# Substitutions in an antibody Fv against a histidine kinase

The starting design was an antibody Fv with no reliably predicted position on its target, a histidine kinase from Mizugakiibacter sediminis, possibly represented here by a single domain. All structures and outcomes below were computed rather than measured, and real binding may differ.

Target sequence: MRVGELCNREVVFVRSDETARAAAEVMREFHVGDVVVVVERNGRNMPAGVVTDRDLAIEVVAKGVDPDAITAGDMITQRVVCAELEESYADVLDRMRRAGVRRMPVVDVHGALVGILALDDVLRFVSQQLAEIAQLITVQPQREAMVRA

Starting design: VH: QVQLQESGPGLVKPSETLSLTCTVSGGSIRLKFWSWIRQPPGKGLEWIGYILGRVTVLYNPSLKSRVTISVDTAKNQFSLNLNSVTAADTAVYYCARQLDTKSKSGGNDEDLDVWGQGTPVTVSS VL: DIVMTQSPLSLPVTPGEPASMSCRSSQSLLDDKGNNYLDWYLQKPGQSPQLLIYLASKRASGVSDRFSGSGSGTNFTLKISRVEAEDVGVYYCMQDSDSPYTFGPGTKVDIK

In silico complex, binder last:
Amino acid sequence: MRVGELCNREVVFVRSDETARAAAEVMREFHVGDVVVVVERNGRNMPAGVVTDRDLAIEVVAKGVDPDAITAGDMITQRVVCAELEESYADVLDRMRRAGVRRMPVVDVHGALVGILALDDVLRFVSQQLAEIAQLITVQPQREAMVRA
Amino acid sequence: QVQLQESGPGLVKPSETLSLTCTVSGGSIRLKFWSWIRQPPGKGLEWIGYILGRVTVLYNPSLKSRVTISVDTAKNQFSLNLNSVTAADTAVYYCARQLDTKSKSGGNDEDLDVWGQGTPVTVSS
Amino acid sequence: DIVMTQSPLSLPVTPGEPASMSCRSSQSLLDDKGNNYLDWYLQKPGQSPQLLIYLASKRASGVSDRFSGSGSGTNFTLKISRVEAEDVGVYYCMQDSDSPYTFGPGTKVDIK
Repeated sequence: MRVGELCNREVVFVRSDETARAAAEVMREFHVGDVVVVVERNGRNMPAGVVTDRDLAIEVVAKGVDPDAITAGDMITQRVVCAELEESYADVLDRMRRAGVRRMPVVDVHGALVGILALDDVLRFVSQQLAEIAQLITVQPQREAMVRA
Repeated sequence: QVQLQESGPGLVKPSETLSLTCTVSGGSIRLKFWSWIRQPPGKGLEWIGYILGRVTVLYNPSLKSRVTISVDTAKNQFSLNLNSVTAADTAVYYCARQLDTKSKSGGNDEDLDVWGQGTPVTVSS
Repeated sequence: DIVMTQSPLSLPVTPGEPASMSCRSSQSLLDDKGNNYLDWYLQKPGQSPQLLIYLASKRASGVSDRFSGSGSGTNFTLKISRVEAEDVGVYYCMQDSDSPYTFGPGTKVDIK
């Protein structure tokens, strides 16, 4: 199972030149705790970082900075890694575990933002596979009992 | 004005790792595309890859298994590591800025507009 | 990979005369918005490459209006209206439409 088949293609982002207030408004509107910060190149949105609600609390509220005076790009302080569309979900799970993250931006072959993979998406897939296996095991014994005289 | 300067060892032994650093002066490294390009002796240019911020890297597939590009924002530097080098990796290595902000450049600079002077690297047996 | 070819590979020129060179790509560099992702670079002897033209036809900052780019899709041309001695070097085209970004083999311009 590849990341491109599992990821959510409806990704929440802001441009690096948008304000911290705009980032917070996007988080509120879409009910997310983080947004991907992008820079446009050749008509593509290229991920430059991630800003979290914690970043807003620390960099804006705690410092008493006007949220219209600081940009999303200014708040990027940490490295974040992306998943590729053609990557296996197992490799991405390993990176999520090592980095301690539950969500990872997904990029195409050009490095453009095309989606987001959450731990929930992977968990849902694995759970469905286990349920299908359990149903196959159950059906086989029931079917054999029916056929026997 | 933005200036780029490559630094690193000029001689690397086969099978070892080539490590180069590009120092950016006269501007911030943040939120721009920073590229590595190389040129073997007497030959053309080969794009190695770029990095945007500390997140997005894009590598030439021919080198992807051996290459890492990274950024150190505190030092205003970005770096190239190329593992398991051979004689074929002998080249002049350039760092370059690929994008500038539209407000500073008038919105037209979406390509390799500032280059370092280049640093020759020889891989000797 | 998009293969870039250039012709001629060697171009002897006379100062004061016009010069022209071409670049061809194995795939179209034109997007659905009308942009052609083709650059031209000049590498003077002993120097780093410098950007001349981007988006096929736009001159980079500080580049003489003697240089002009044209073309679309897979065929592109760089023209120098009046060659000067300082124009000697190797001219590379590069595509940044699709990864990996690739350069042509270069056109070496020499004063005869």

Residues are numbered sequentially along each chain, not by an antibody convention. The parent sequence means the best design at each stage.

## Heavy-chain Leu31 to Phe; light-chain Asp98 to Asn and Ser99 to Thr

The design combining heavy-chain Leu31 to Phe in CDR-H1 with light-chain Asp98 to Asn and Ser99 to Thr in CDR-L3 was predicted to perform worse than the starting sequence. Neither had a dependable placement, so contacts could not explain the difference.

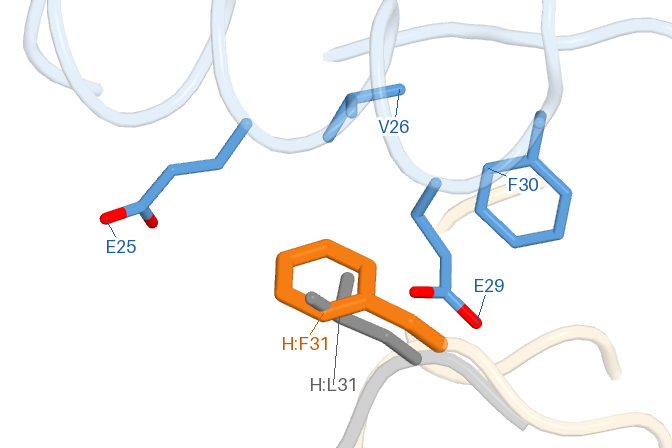
Heavy-chain Leu31 to Phe, with the old side chain gray, the new one orange, and target Glu25, Val26, Glu29 and Phe30 blue. The close-ups each come from a single predicted structure, whose polar contacts are dashed; the description keeps to bonds found in a majority of the models.

## Heavy-chain Asp100 to Asn

With heavy-chain Asp100 to Asn included, the binder was expected to outbind the parent sequence by a wide margin. A well-defined complex emerged, in which this CDR-H3 asparagine hydrogen-bonded to the backbone of target Glu40 and lay against Arg41. An amide can donate a hydrogen bond where a carboxylate cannot, and removing a negative charge near Glu40 may also have helped. The substitution was carried forward.

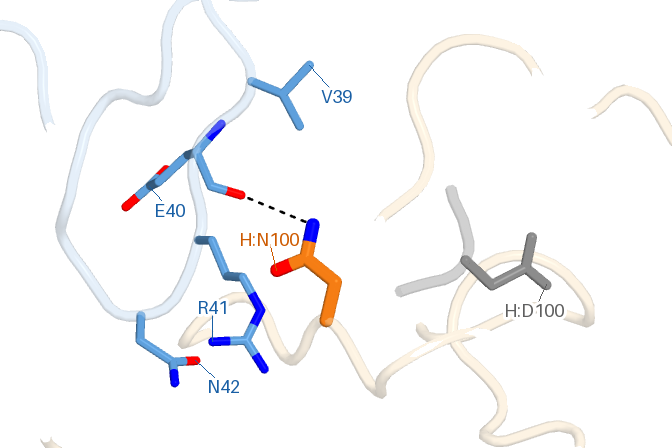
Heavy-chain Asp100 to Asn beside target Val39, Glu40, Arg41 and Asn42.

## Heavy-chain Leu52 to His and Arg54 to Ser; light-chain Asp98 to Ile

With heavy-chain Leu52 to His and Arg54 to Ser and light-chain Asp98 to Ile in place, the modelled binder fell far short of the parent sequence. Previously, CDR-H2 Leu52 had rested on target Val39, Met46 and Ala48, heavy-chain Arg54 had adjoined target Arg79, and light-chain Asp98 had formed a salt bridge with target Arg44. The variant could not be placed reliably, perhaps because it gave up both nonpolar packing and a charge pair.

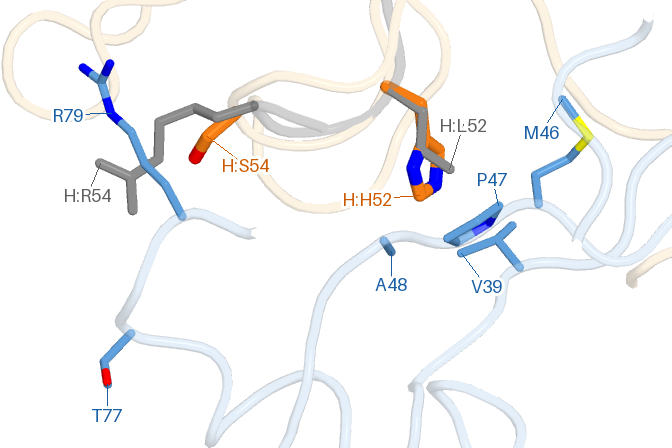
Heavy-chain Leu52 to His and Arg54 to Ser, with target Val39, Met46, Ala48 and Arg79.

## Heavy-chain Arg54 to Asp and Asp113 to Trp; light-chain Tyr37 to Phe

With heavy-chain Arg54 to Asp and Asp113 to Trp, plus light-chain Tyr37 to Phe, the design was predicted to bind more avidly. Asp54 replaced a like-charge encounter with target Arg79 by a salt bridge, the likeliest source of the gain, though it was not tested alone. Trp113 in CDR-H3 made no lasting target contact, and Phe37 in CDR-L1 met target Asn42 as tyrosine had. Light-chain Tyr101 also gained a hydrogen bond to target Arg41. All three substitutions were kept.

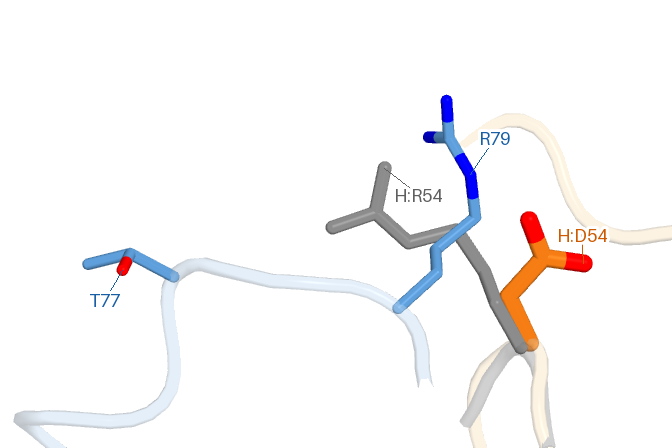
Heavy-chain Arg54 to Asp near target Thr77 and Arg79.

## Heavy-chain Gly107 to Ile

Heavy-chain Gly107 to Ile weakened predicted binding. Neither residue engaged the target steadily, so contacts offered no explanation. CDR-H3 may have needed the backbone freedom of glycine, which a branched side chain restricts.

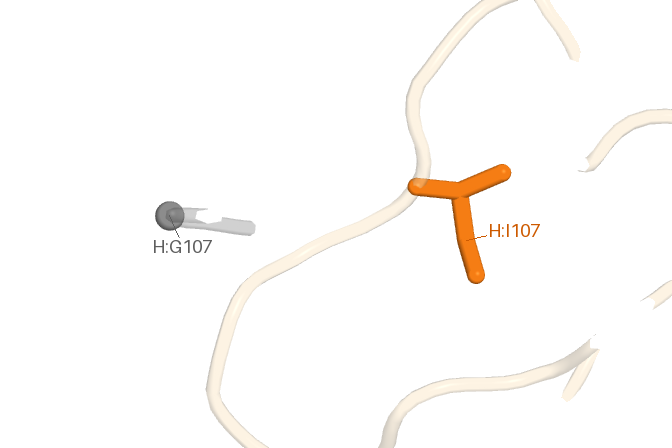
Heavy-chain Gly107 to Ile, with no target residue near enough to draw.

## Heavy-chain Leu58 to Asn and Asn100 to Leu; light-chain Tyr101 to Trp

Once heavy-chain Leu58 to Asn and Asn100 to Leu were combined with light-chain Tyr101 to Trp, the computed grip was far looser than that of the parent sequence. Leu58 had leaned on target His110, while Asn100 and Tyr101 had hydrogen-bonded to the target's Glu40 backbone and Arg41, respectively. No convincing complex remained. Leucine's side chain cannot reproduce asparagine's bond, but any of the three changes could have contributed.

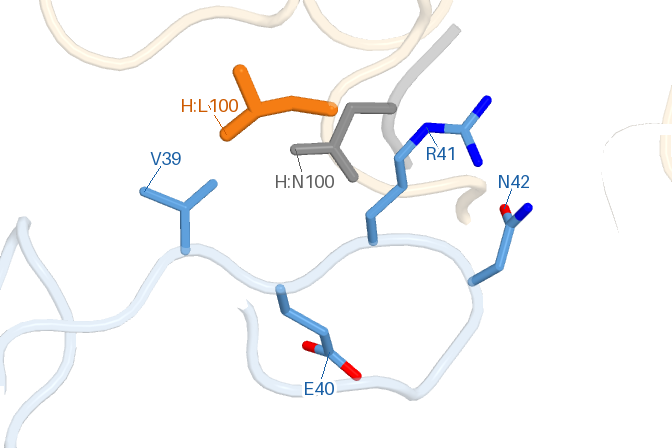
Heavy-chain Asn100 to Leu, with target Val39, Glu40, Arg41 and Asn42.

## Heavy-chain Leu31 to Arg, Tyr50 to Phe and Leu99 to Met

The design with heavy-chain Leu31 to Arg, Tyr50 to Phe and Leu99 to Met performed far worse than the parent sequence in prediction, and its placement became uncertain. Leu31 had touched target Val39 and Gly73, while target Arg41 had rested against Tyr50 and bonded to the backbone of Leu99. Putting a charge against nonpolar Val39 was one plausible cause.

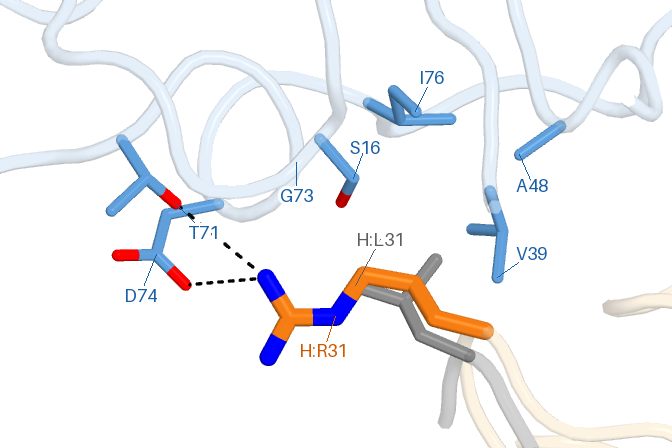
Heavy-chain Leu31 to Arg, with target Ser16, Val39, Gly73 and Ile76.

## Light-chain Asp98 to Met and Tyr101 to Glu

As long as it carried light-chain Asp98 to Met and Tyr101 to Glu, the binder was expected to underperform the parent sequence. Met98 stayed against target His110 but lost the salt bridge to Arg44, while Glu101 exchanged a hydrogen bond to target Arg41 for a salt bridge. The new charge pair apparently did not repay what these CDR-L3 positions had surrendered.

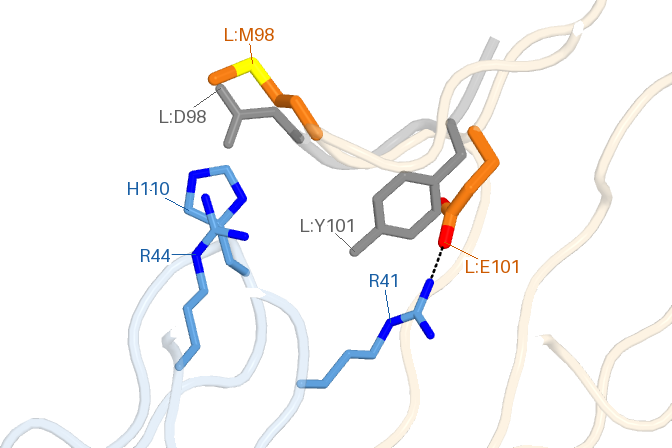
Light-chain Asp98 to Met and Tyr101 to Glu, with target Arg41, Arg44 and His110.

## Heavy-chain Thr56 to Phe

With heavy-chain Thr56 to Phe in place, the modelled binder trailed the parent sequence. This CDR-H2 position traded a hydrogen bond to the backbone of target Pro47 for packing against Met46, His110 and Gly111. Hydrogen bonds to target Arg79 and His110 appeared elsewhere, but heavy-chain Val55 and Leu58 lost contact with target Pro47 and His110, respectively. The bulky ring seemed to make its contacts at its neighbors' expense.

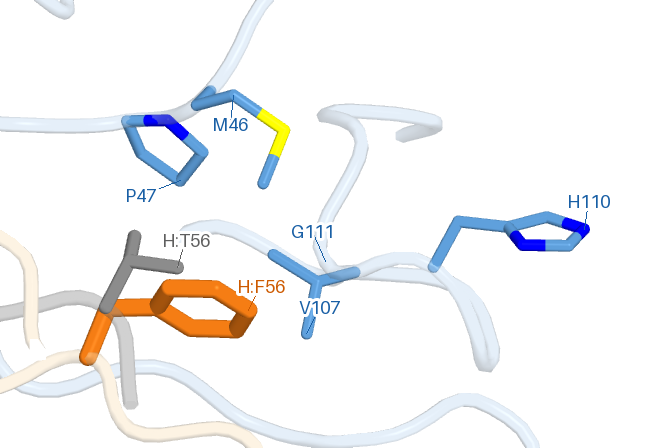
Heavy-chain Thr56 to Phe among target Met46, Pro47, His110 and Gly111.

## Light-chain Phe37 to Ile and Tyr101 to Ile

With light-chain Phe37 to Ile and Tyr101 to Ile, the design was predicted to bind far less avidly. The isoleucines only grazed target Asn42 and Arg41, which the aromatic residues had engaged. Heavy-chain Gln98 and Leu99 also lost their hold on Arg41, and heavy-chain Leu31 left target Val39. New bonds from heavy-chain Tyr50 to target Arg41 and light-chain Lys33 to target Glu40 did not compensate, suggesting that one or both rings supported the wider interface.

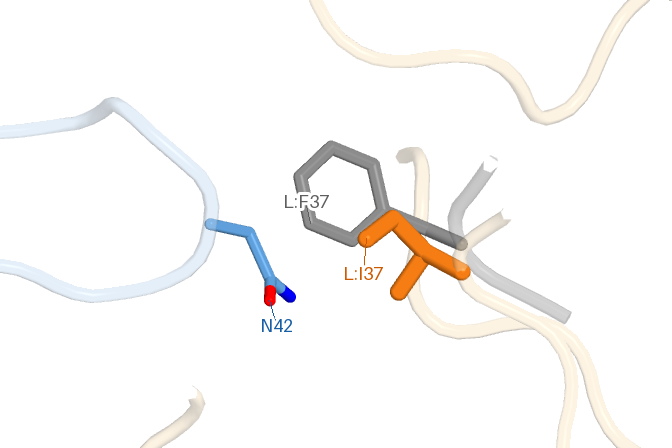
Light-chain Phe37 to Ile beside target Asn42.

## Heavy-chain Asp54 to Glu, Thr56 to Val and Leu99 to Gly

Together, heavy-chain Asp54 to Glu, Thr56 to Val and Leu99 to Gly had essentially no effect on predicted binding, and the parent sequence was retained. Glu54 preserved the salt bridge to target Arg79, and Gly99 kept the backbone hydrogen bond to target Arg41. Val56 packed against target Pro47 instead of bonding to it, while heavy-chain Val55 lost that contact. Since valine is about the size of threonine, the earlier phenylalanine probably suffered more from bulk than from the missing hydroxyl.

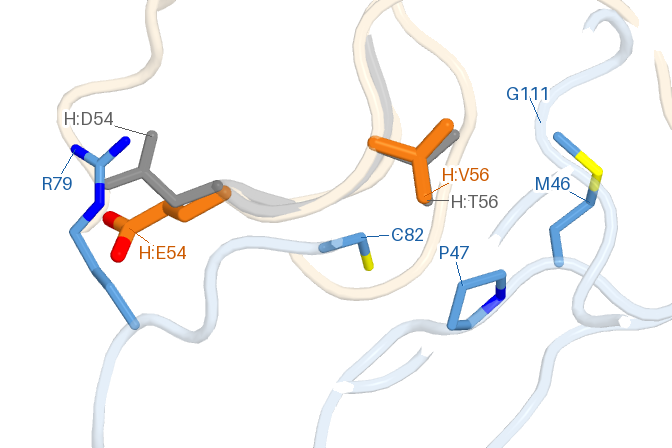
Heavy-chain Thr56 to Val and Asp54 to Glu, with target Met46, Pro47 and Arg79.

## Heavy-chain Asp54 to Lys

Once heavy-chain Asp54 to Lys was made, the binder was expected to grip far more loosely than the parent sequence. A positive charge replaced the salt-bridge partner of target Arg79, and the complex became ill-defined. This single substitution supported a preference for an acid here, although the original arginine showed that a cation need not prevent a defined complex.

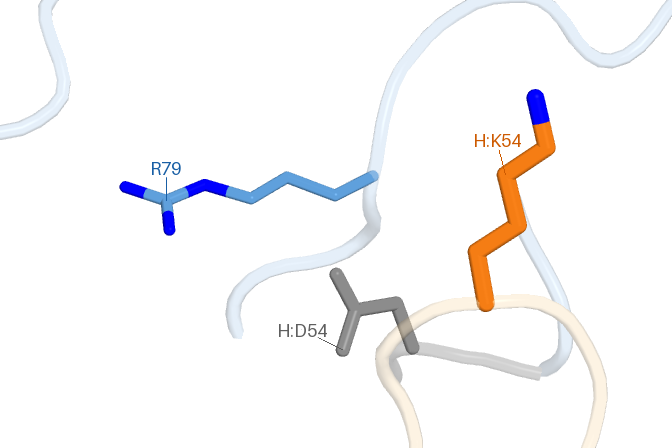
Heavy-chain Asp54 to Lys, with target Arg79.

## Heavy-chain Leu31 to Phe and Asn100 to Asp

The design with heavy-chain Leu31 to Phe and Asn100 to Asp was computed to perform worse than the parent sequence. Phe31 kept target Val39 and Gly73 and also reached Ser16, Ala48 and Ile76. Asp100, however, lost the bond to the backbone of target Glu40 and only brushed Arg41 and Asn42. The earlier single substitution at position 100 pointed to aspartate as the liability, leaving phenylalanine's own effect unresolved.

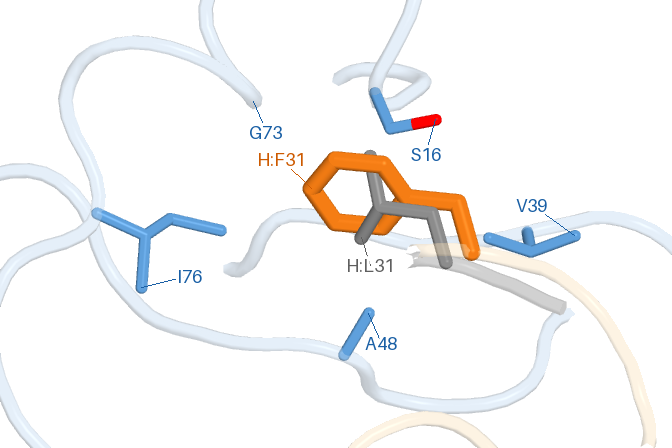
Heavy-chain Leu31 to Phe among target Ser16, Val39, Ala48, Gly73 and Ile76.

## Light-chain Phe37 to Thr

With light-chain Phe37 to Thr included, the binder was predicted to underperform the parent sequence. Threonine scarcely reached target Asn42, and heavy-chain Asn100 stopped packing against target Arg41. A broad ring apparently braced this target loop better than a short, branched side chain.

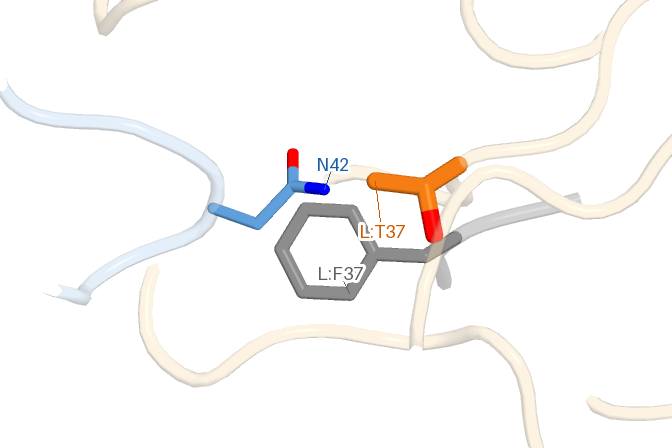
Light-chain Phe37 to Thr beside target Asn42.

## Heavy-chain Phe33 to Asp and Leu52 to Met; light-chain Ser99 to Asp

With heavy-chain Phe33 to Asp and Leu52 to Met and light-chain Ser99 to Asp in place, the modelled binder fell far behind the parent sequence and had no clear placement. Phe33 in CDR-H1 had covered target Val39, Arg41 and Met46, sharing a largely nonpolar patch with Leu52, whereas Ser99 had only skimmed target His110. Replacing the ring with a carboxylate was probably costly, though no design isolated it.

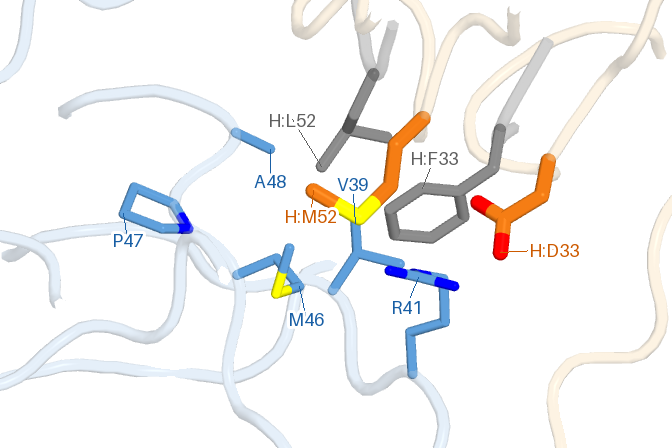
Heavy-chain Leu52 to Met and Phe33 to Asp, with target Val39, Arg41, Met46 and Ala48.

## Heavy-chain Gly53 to Asp; light-chain Phe37 to Tyr

With heavy-chain Gly53 to Asp and light-chain Phe37 to Tyr, the design was predicted to bind more avidly than the parent sequence. Asp53 in CDR-H2 just reached target Ala48, where glycine had made no steady contact, and the restored Tyr37 lay against target Asn42 as phenylalanine had. These small contact differences did not explain the gain. Both substitutions were kept.

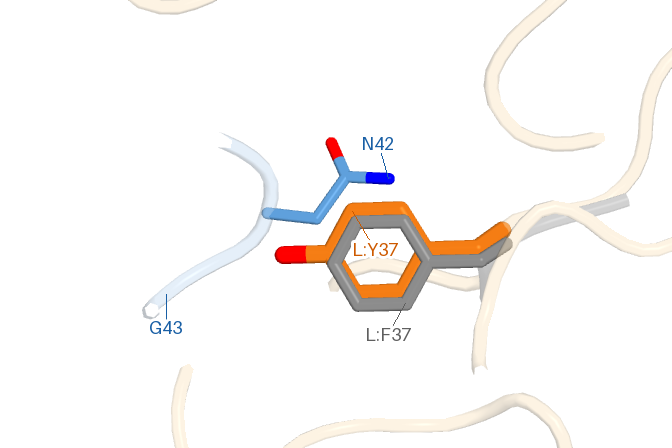
Light-chain Phe37 to Tyr beside target Asn42 and Gly43.

## The resulting design and the target's preferences

That design was the best overall, predicted to bind far better than the start and in a well-defined complex. Its net substitutions were heavy-chain Gly53 to Asp, Arg54 to Asp, Asp100 to Asn and Asp113 to Trp.

Final design: VH: QVQLQESGPGLVKPSETLSLTCTVSGGSIRLKFWSWIRQPPGKGLEWIGYILDDVTVLYNPSLKSRVTISVDTAKNQFSLNLNSVTAADTAVYYCARQLNTKSKSGGNDEDLWVWGQGTPVTVSS VL: DIVMTQSPLSLPVTPGEPASMSCRSSQSLLDDKGNNYLDWYLQKPGQSPQLLIYLASKRASGVSDRFSGSGSGTNFTLKISRVEAEDVGVYYCMQDSDSPYTFGPGTKVDIK

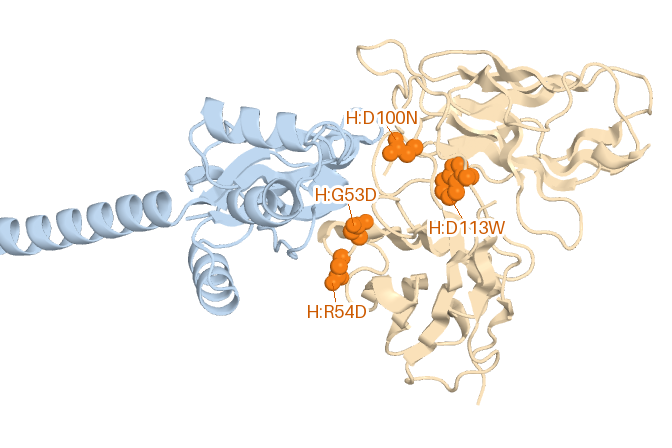
The whole complex, with the target pale blue, the binder pale orange, and side chains differing from the start as orange spheres.

The predictions favored a binder that enclosed target Glu40 through Arg44. The clearest preference was for a neutral amide at heavy-chain position 100, bonding to the target backbone. An aromatic ring at light-chain position 37 suited target Asn42. Combined substitutions also supported keeping light-chain Tyr101 near target Arg41 and light-chain Asp98 opposite target Arg44.

Alongside, the favored designs covered the target's strand residues Val39, Met46 and Ala48 with hydrophobic heavy-chain Leu31, Phe33 and Leu52. They met target Arg79 with an acid at heavy-chain position 54, and kept a compact residue at heavy-chain 56 and glycine at heavy-chain 107. The predictions argued against charges on the nonpolar patch, a cation facing Arg79, and small replacements for the light-chain rings, and they did not reward new contacts that displaced established ones.